Antibody Fv variants against a Demequina sulfatase-modifying factor enzyme domain-containing protein

The target is a sulfatase-modifying factor enzyme domain-containing protein from Demequina, possibly a single domain of it.

Target sequence: MEDLTEAGHLARWNGSHYIVSAPTGIQLGSLELVGDVWEWAEFTSEYDRGVEVADRSFDSPEEALHAMLEWGGWLV

Starting Fv, numbered sequentially along its heavy (H:) and light (L:) chains: VH: QVQLVQSGAEVKKPGASVKVSCKASGYWFKGRDINWVRQAPGQGLEWMGEIDPYDGDTYYDEKFQGRVTMTRDTSISTAYMELSRLRSDDTAVYYCARKTFLLGSGFYYWGQGTTVTVSS VL: DIQMTQSPSFLSASVGDRVTITCRASQSISNYLAWYQQKPEKAPKRLIYKASSLDSGVPSRFSGSGSGTEFTLTISSLQPEDFATYYCQQNYNNPLTFGQGTKLEIK

The predicted pose of the binder on its target:
Amino acid sequence: MEDLTEAGHLARWNGSHYIVSAPTGIQLGSLELVGDVWEWAEFTSEYDRGVEVADRSFDSPEEALHAMLEWGGWLV
Amino acid sequence: QVQLVQSGAEVKKPGASVKVSCKASGYWFKGRDINWVRQAPGQGLEWMGEIDPYDGDTYYDEKFQGRVTMTRDTSISTAYMELSRLRSDDTAVYYCARKTFLLGSGFYYWGQGTTVTVSS
Amino acid sequence: DIQMTQSPSFLSASVGDRVTITCRASQSISNYLAWYQQKPEKAPKRLIYKASSLDSGVPSRFSGSGSGTEFTLTISSLQPEDFATYYCQQNYNNPLTFGQGTKLEIK
């Protein structure tokens, strides 16, 4: 899978899923292929668990990335 | 791809303990709870509890409270379920399972199951 | 705790039949309901999540409906490979609970 970028964020493919990083290098979450649809989640940090806030799946990892960044307020 | 791979079959005597392992791969292990579900021969599925691998926090079904301990080792991405004071009706297949990222999604990922037989 | 009651517990049907399995929750679970298929000596396989969303690769003859306390799984035209036990499960509150199962045999 090719790496993805949006709004300065990098979704890097690691052989099994995407890890999403902020421009600062901080890891924010992941994109996961479930069957043939994509889901996103925020990582559990030392301050928070990953939060199950997504209520839909996406046909592409680009759409899942966009949704994650929109949810987090990171598109700007 | 997400995989959950469990330890092999166990045969135990009543009164003993069993510890089943579940090794996870293909995702960030600390990011999602591992759930344990068992199934006695010819019976339905029974949820036992869950562990949050991030901090080790657990929630057990009341019927197992006091006999079950769920732990994890984040360095090897492995969850454990230990059941003590075994009795013959603990004979079952024990599964580890994980939800997807969606709210209310249920268990999409399952281990292959571990058969535990308790006989005198 | 939320009890999940499936009916029927056992069902025998012919290839091509329409089959309906029902699941009732003792209190509202919104649409946080999953359906699983389990074949002998295999782990359960999720078919449907959030009451009506079909997992990828599950044949379109399977469908789910319902919300609140009443839910159904329908197989519109039964095939020989659909011989299995089916479970519903609420994913609304801990402790998570399953229905008792419906064993479906093909005549």

Nothing here is measured; every structure and every outcome is a computed prediction.

Step 1. The H:T100H substitution is predicted to compromise affinity for the target severely. In the starting design, H:Thr100 of CDR-H3 rests against target Val34 and hydrogen-bonds to target Glu39. With histidine, the Fv cannot be placed reliably on the target. A small side chain offering both a methyl and a hydroxyl plausibly suits these two neighbours in a way that an imidazole ring does not. The starting design remains the incumbent.

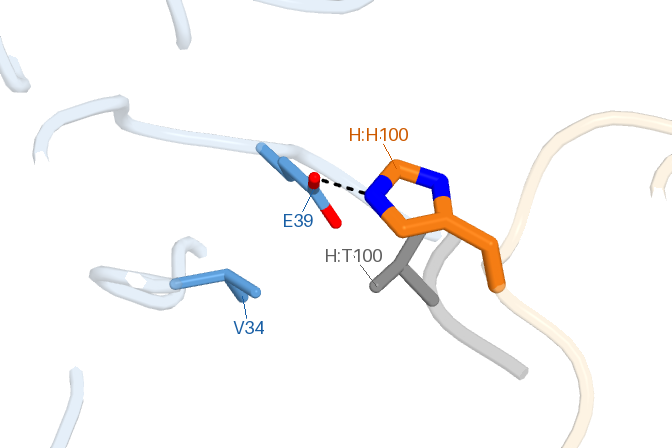
H:T100H beside target Val34 and Glu39, with the old side chain in gray, the new one in orange and target residues in blue. In every panel, a dashed line is a polar contact in that particular model; the text goes by what most predictions agree on, which may be fewer bonds.

Step 2. In this model, H:D55S appears to leave the Fv no better or worse at binding the target. Neither aspartate nor serine makes a lasting target contact from this CDR-H2 position, which may be why removing the negative charge matters so little. The substitution is not kept.

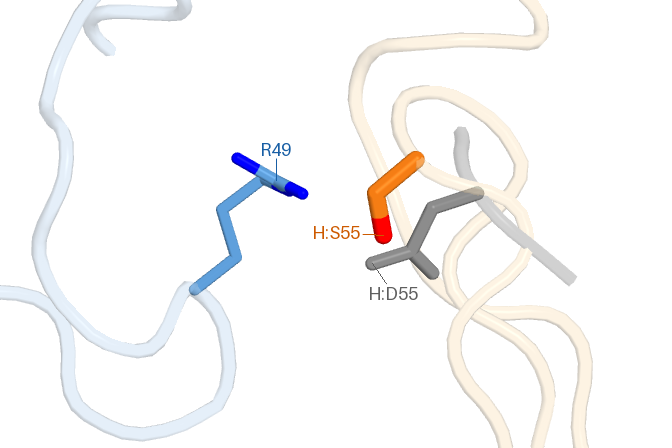
H:D55S, shown with target Arg49.

Step 3. With H:Y54T, the predicted interface is about as good as the incumbent's. H:Tyr54 in CDR-H2 lies against target Ser45, whereas threonine only grazes target Arg49. Elsewhere, H:Arg32 gains a hydrogen bond to the backbone of target Gly50. Either the ring contributes little or the new bond offsets its loss. Tyrosine stays.

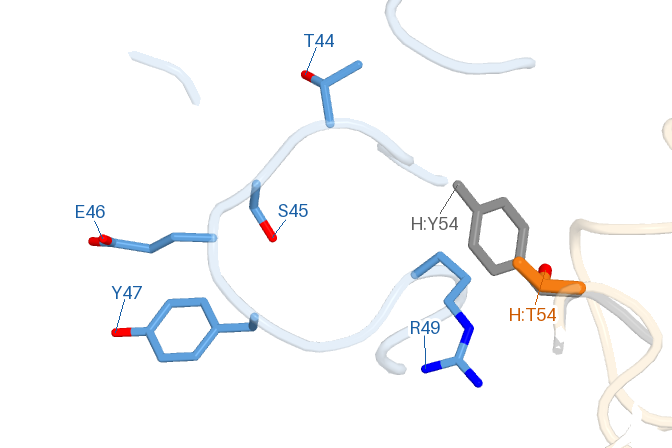
H:Y54T with target Ser45, Arg49 and nearby residues.

Step 4. H:L102Y is expected to leave the Fv binding far less tightly. H:Leu102 in CDR-H3 sits against target Glu39, Ala54 and Arg56, and the tyrosine variant has no dependable bound arrangement. Leucine presumably fits the alanine and the nonpolar stretches of the two charged side chains better than a longer, rigid ring can. The incumbent stands.

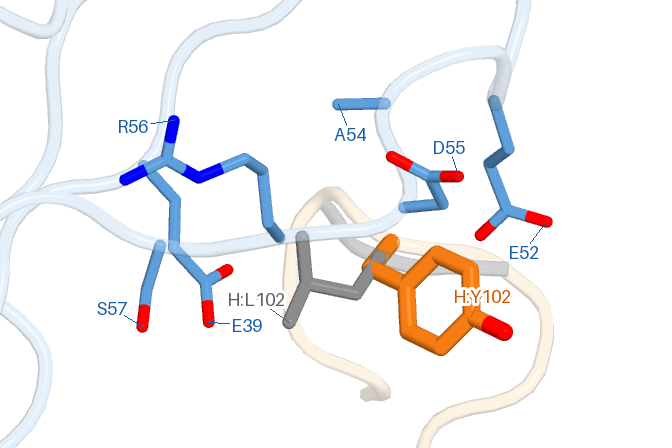
H:L102Y laid onto the incumbent's pose, with target Glu39, Glu52 and Ala54 through Ser57.

Step 5. The H:Y108A substitution sharply reduces predicted affinity. H:Tyr108 in CDR-H3 leans on target Val34, the same residue that H:Thr100 touches, and with alanine the position of the Fv becomes uncertain. A methyl group is probably too short to cover this hydrophobic spot. Tyrosine is retained.

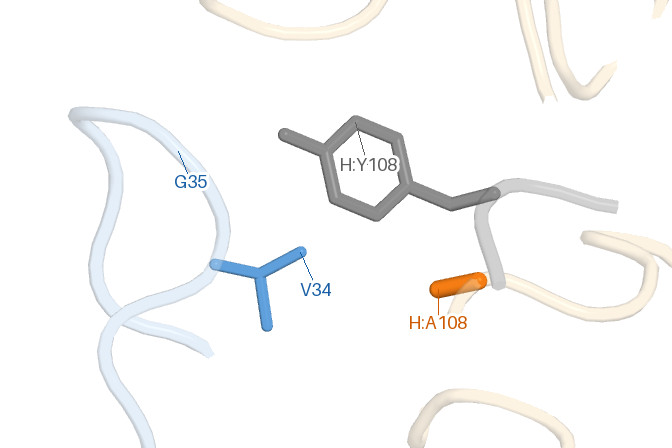
H:Y108A next to target Val34 and Gly35.

Step 6. As modelled, H:L102G makes the Fv much worse at binding the target. Glycine removes the side chain that meets target Glu39, Ala54 and Arg56, and no trustworthy complex emerges. It may also loosen the loop. Taken with step 4, this suggests that the site needs filling by something close to leucine in size and shape, and leucine stays.

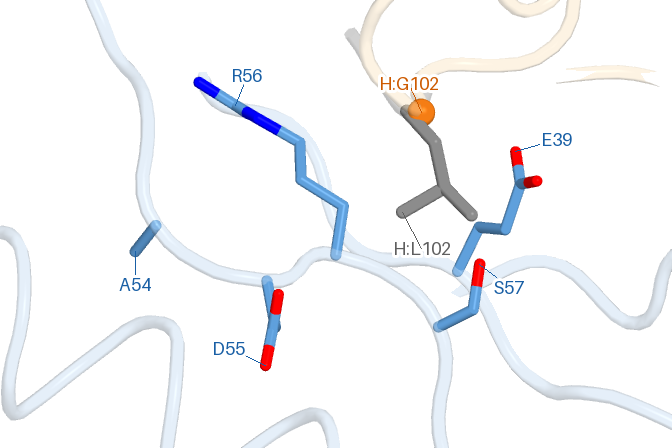
H:L102G among target Glu39 and Ala54 through Ser57.

Step 7. The computed interface for H:L103R is likely better than the incumbent's. H:Leu103 in CDR-H3 contacts target Glu52 and shares a main-chain hydrogen bond with target Ala54. Arginine preserves both interactions and adds a hydrogen bond to the backbone of target Glu52. Its long stem can stand in for leucine, while its positive tip plausibly suits this acidic stretch of the target. The variant becomes the incumbent.

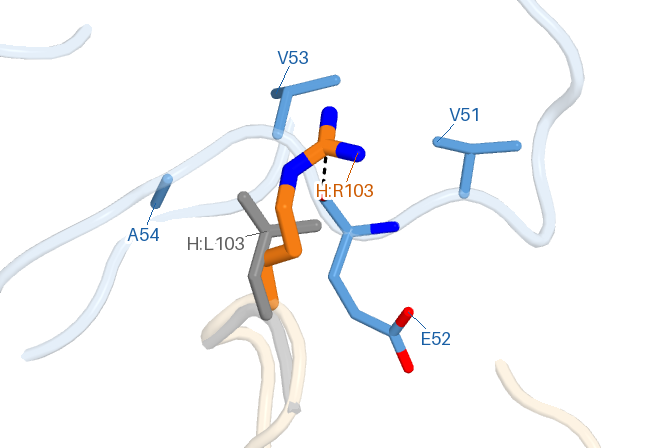
H:L103R alongside target Val51, Glu52, Val53 and Ala54.

Step 8. H:Y109K is predicted to leave the Fv holding the target much less tightly. H:Tyr109, at the end of CDR-H3, both lies against target Glu32 and hydrogen-bonds to it. The lysine variant has no well-defined placement. Although lysine might seem a natural partner for glutamate, target Glu32 already pairs with H:Arg98 in the starting design, and a second positive charge may be a poor exchange for the ring and its hydroxyl. The substitution is dropped.

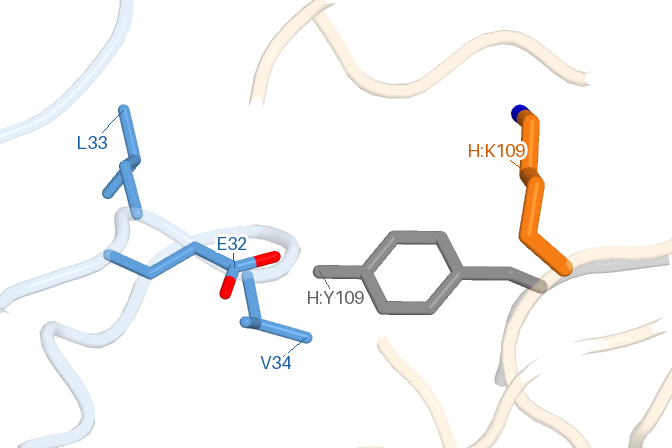
H:Y109K with target Glu32, Leu33 and Val34.

Step 9. The H:T100R substitution heavily compromises modelled affinity. Threonine's contacts with target Val34 and Glu39 give way to a complex too uncertain to interpret. Arginine could in principle pair with the glutamate, but it is probably too long for a position where threonine already reaches that partner. The incumbent is unchanged.

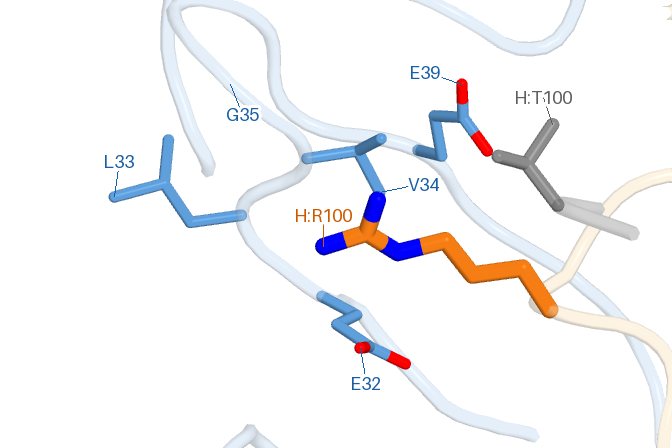
H:T100R near target Glu32 through Gly35 and Glu39.

Step 10. In the prediction, H:T100Y leaves the Fv far poorer at binding the target. Tyrosine retains a hydroxyl, yet the variant settles into no convincing arrangement. The ring carries that hydroxyl much farther from the backbone, so it is unlikely to reproduce threonine's fit against target Val34 and Glu39. Threonine is kept.

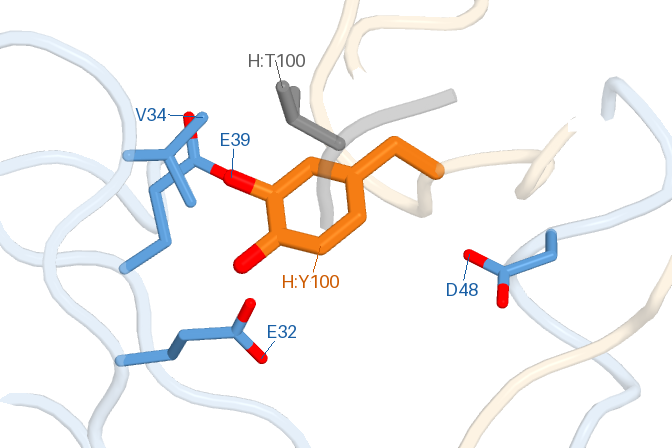
H:T100Y with target Glu32, Val34, Glu39 and Asp48.

Step 11. With H:F101K, the predicted interface falls far below the incumbent's. H:Phe101 in CDR-H3 spreads across target Glu32, Glu39, Trp40 and Ala41, and its backbone hydrogen-bonds to target Glu39. The lysine variant cannot be positioned with any assurance. Despite the glutamates, this patch of strands seems to call for a broad nonpolar face more than a complementary charge. Phenylalanine stays.

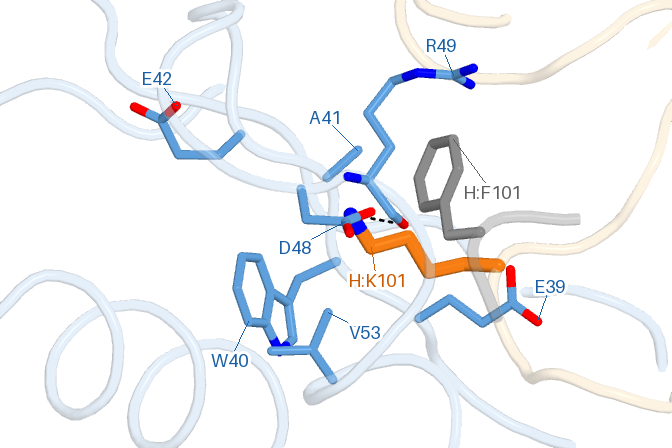
H:F101K with target Glu39 through Glu42, Asp48, Arg49 and Val53.

Step 12. H:K30T is expected to leave the Fv binding more tightly. Neither lysine nor threonine keeps a steady hold on the target from this CDR-H1 position, so direct contacts do not explain the gain. Nearby H:Trp28, however, now also meets target Ile19, Gln27 and Gly29, which suggests an indirect effect on how the loop sits. H:K30T joins H:L103R in the incumbent.

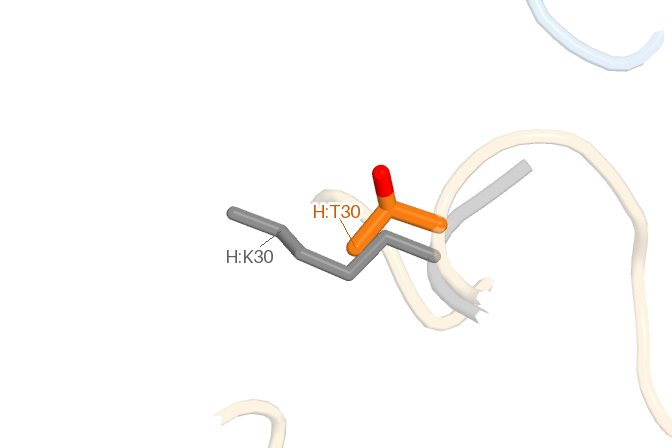
H:K30T, with no target residue close enough to be drawn.

Step 13. The H:G31L substitution greatly boosts predicted affinity. H:Gly31 in CDR-H1 only brushes target Phe43, whereas leucine nestles among target Ser30, Ala41, Phe43 and Val51. It probably fills a largely hydrophobic hollow that glycine leaves empty. Other contacts shift too: H:Arg32 meets target Val53, and H:Phe101 reaches target Ser30 and forms a main-chain hydrogen bond with target Ala54. Lost are a salt bridge from H:Lys99 to target Glu52, the contact of H:Leu102 with target Ala54, and the bond from H:Arg103 to the backbone of target Glu52. The variant is carried forward as the incumbent.

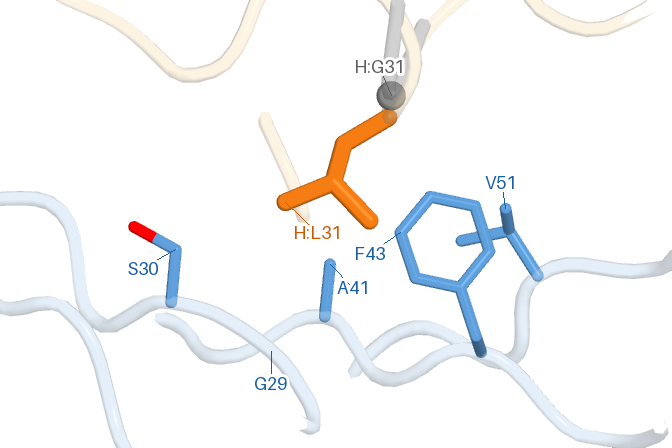
H:G31L among target Gly29, Ser30, Ala41, Phe43 and Val51.

Step 14. In this model, H:L31V appears to make the Fv worse at binding the target. Valine loses leucine's contact with target Ser30 and only skims target Ala41, Phe43 and Val51. Together with the glycine result, this implies that the side chain needs reach as well as nonpolar character. Leucine remains.

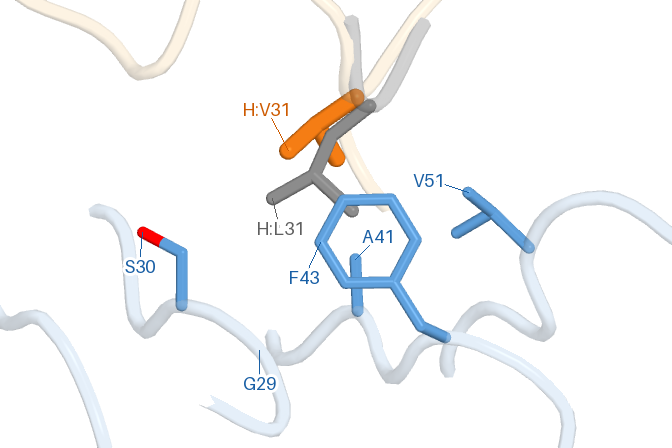
H:L31V among target Gly29, Ser30, Ala41, Phe43 and Val51.

Step 15. The modelled interface for H:T100S is far worse than the incumbent's. Serine loses both the contact with target Val34 and the hydrogen bond to target Glu39, which it now scarcely reaches. The backbone of H:Leu102 also lets go of that glutamate, and H:Arg32 and H:Arg103 part from target Val53. New contacts do not compensate: H:Leu102 touches target Ala54, H:Arg103 forms a salt bridge with target Asp55, and L:Lys50 bonds to that aspartate's backbone. Threonine's methyl probably both supplies packing and orients the hydroxyl, so smallness alone is not enough. The incumbent stands.

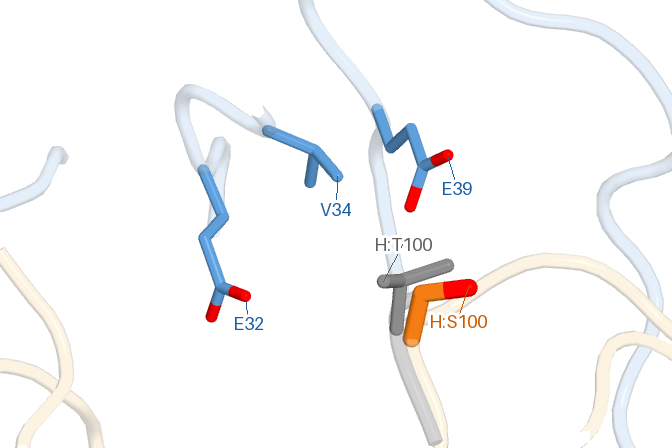
H:T100S beside target Glu32, Val34 and Glu39.

Step 16. H:Y54Q is predicted to leave the Fv binding about as tightly as before. In the incumbent, H:Tyr54 rests on target Phe43 and Arg49. Glutamine keeps both contacts and adds hydrogen bonds to the backbones of target Asp48 and Arg49, though these may merely replace bonds to water. As in step 3, the position looks tolerant, and the substitution is not adopted.

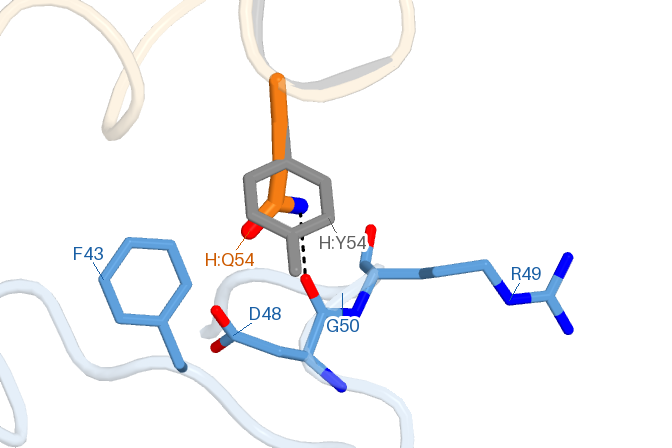
H:Y54Q with target Phe43, Asp48, Arg49 and Gly50.

The best design overall carries H:K30T, H:G31L and H:L103R. It is predicted to bind far better than the starting Fv, and its interface is modelled with confidence.

Final sequence: VH: QVQLVQSGAEVKKPGASVKVSCKASGYWFTLRDINWVRQAPGQGLEWMGEIDPYDGDTYYDEKFQGRVTMTRDTSISTAYMELSRLRSDDTAVYYCARKTFLRGSGFYYWGQGTTVTVSS VL: DIQMTQSPSFLSASVGDRVTITCRASQSISNYLAWYQQKPEKAPKRLIYKASSLDSGVPSRFSGSGSGTEFTLTISSLQPEDFATYYCQQNYNNPLTFGQGTKLEIK

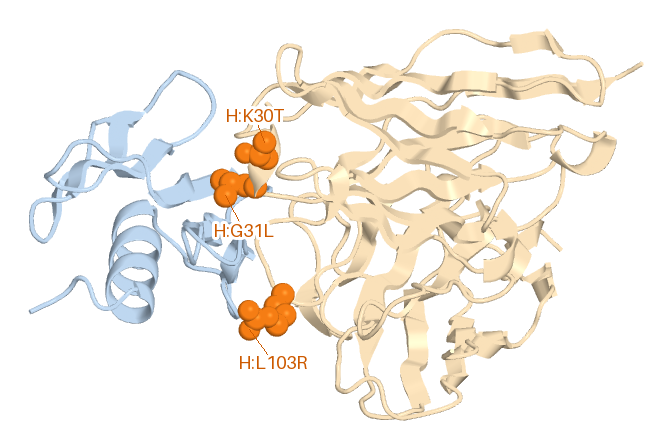
The whole final complex, with the target in pale blue, the Fv in pale orange and the side chains that differ from the start as orange spheres.

The predictions favor an interface carried by CDR-H3 and CDR-H1 across the target's strands, with the light chain contributing through L:Ser56 at target Gly35 and Asp36. In CDR-H3, they favor a close fit: H:Thr100 for its methyl and hydroxyl at target Val34 and Glu39, aromatic H:Phe101 over target Glu39 to Ala41, and medium-sized aliphatic H:Leu102 beside target Arg56. The rings of H:Tyr108 and H:Tyr109 cover target Val34 and Glu32, respectively. Positive charge suits H:Arg103, which in the final design forms a salt bridge with target Glu52, while H:Arg98, never varied, pairs with target Glu32.

In CDR-H1, the predictions favor a hydrophobic side chain with the reach of H:Leu31 against target Ala41, Phe43 and Val51. They also prefer H:Thr30 to lysine, perhaps because it lets H:Trp28 make broader contact. H:Tyr54 and H:Asp55 in CDR-H2 tolerate the replacements tried but gain nothing from them. What the predictions disfavor is enlarging or shrinking H:Thr100 or H:Leu102, shortening H:Leu31 or H:Tyr108, and trading an aromatic contact for lysine simply because a target glutamate is close.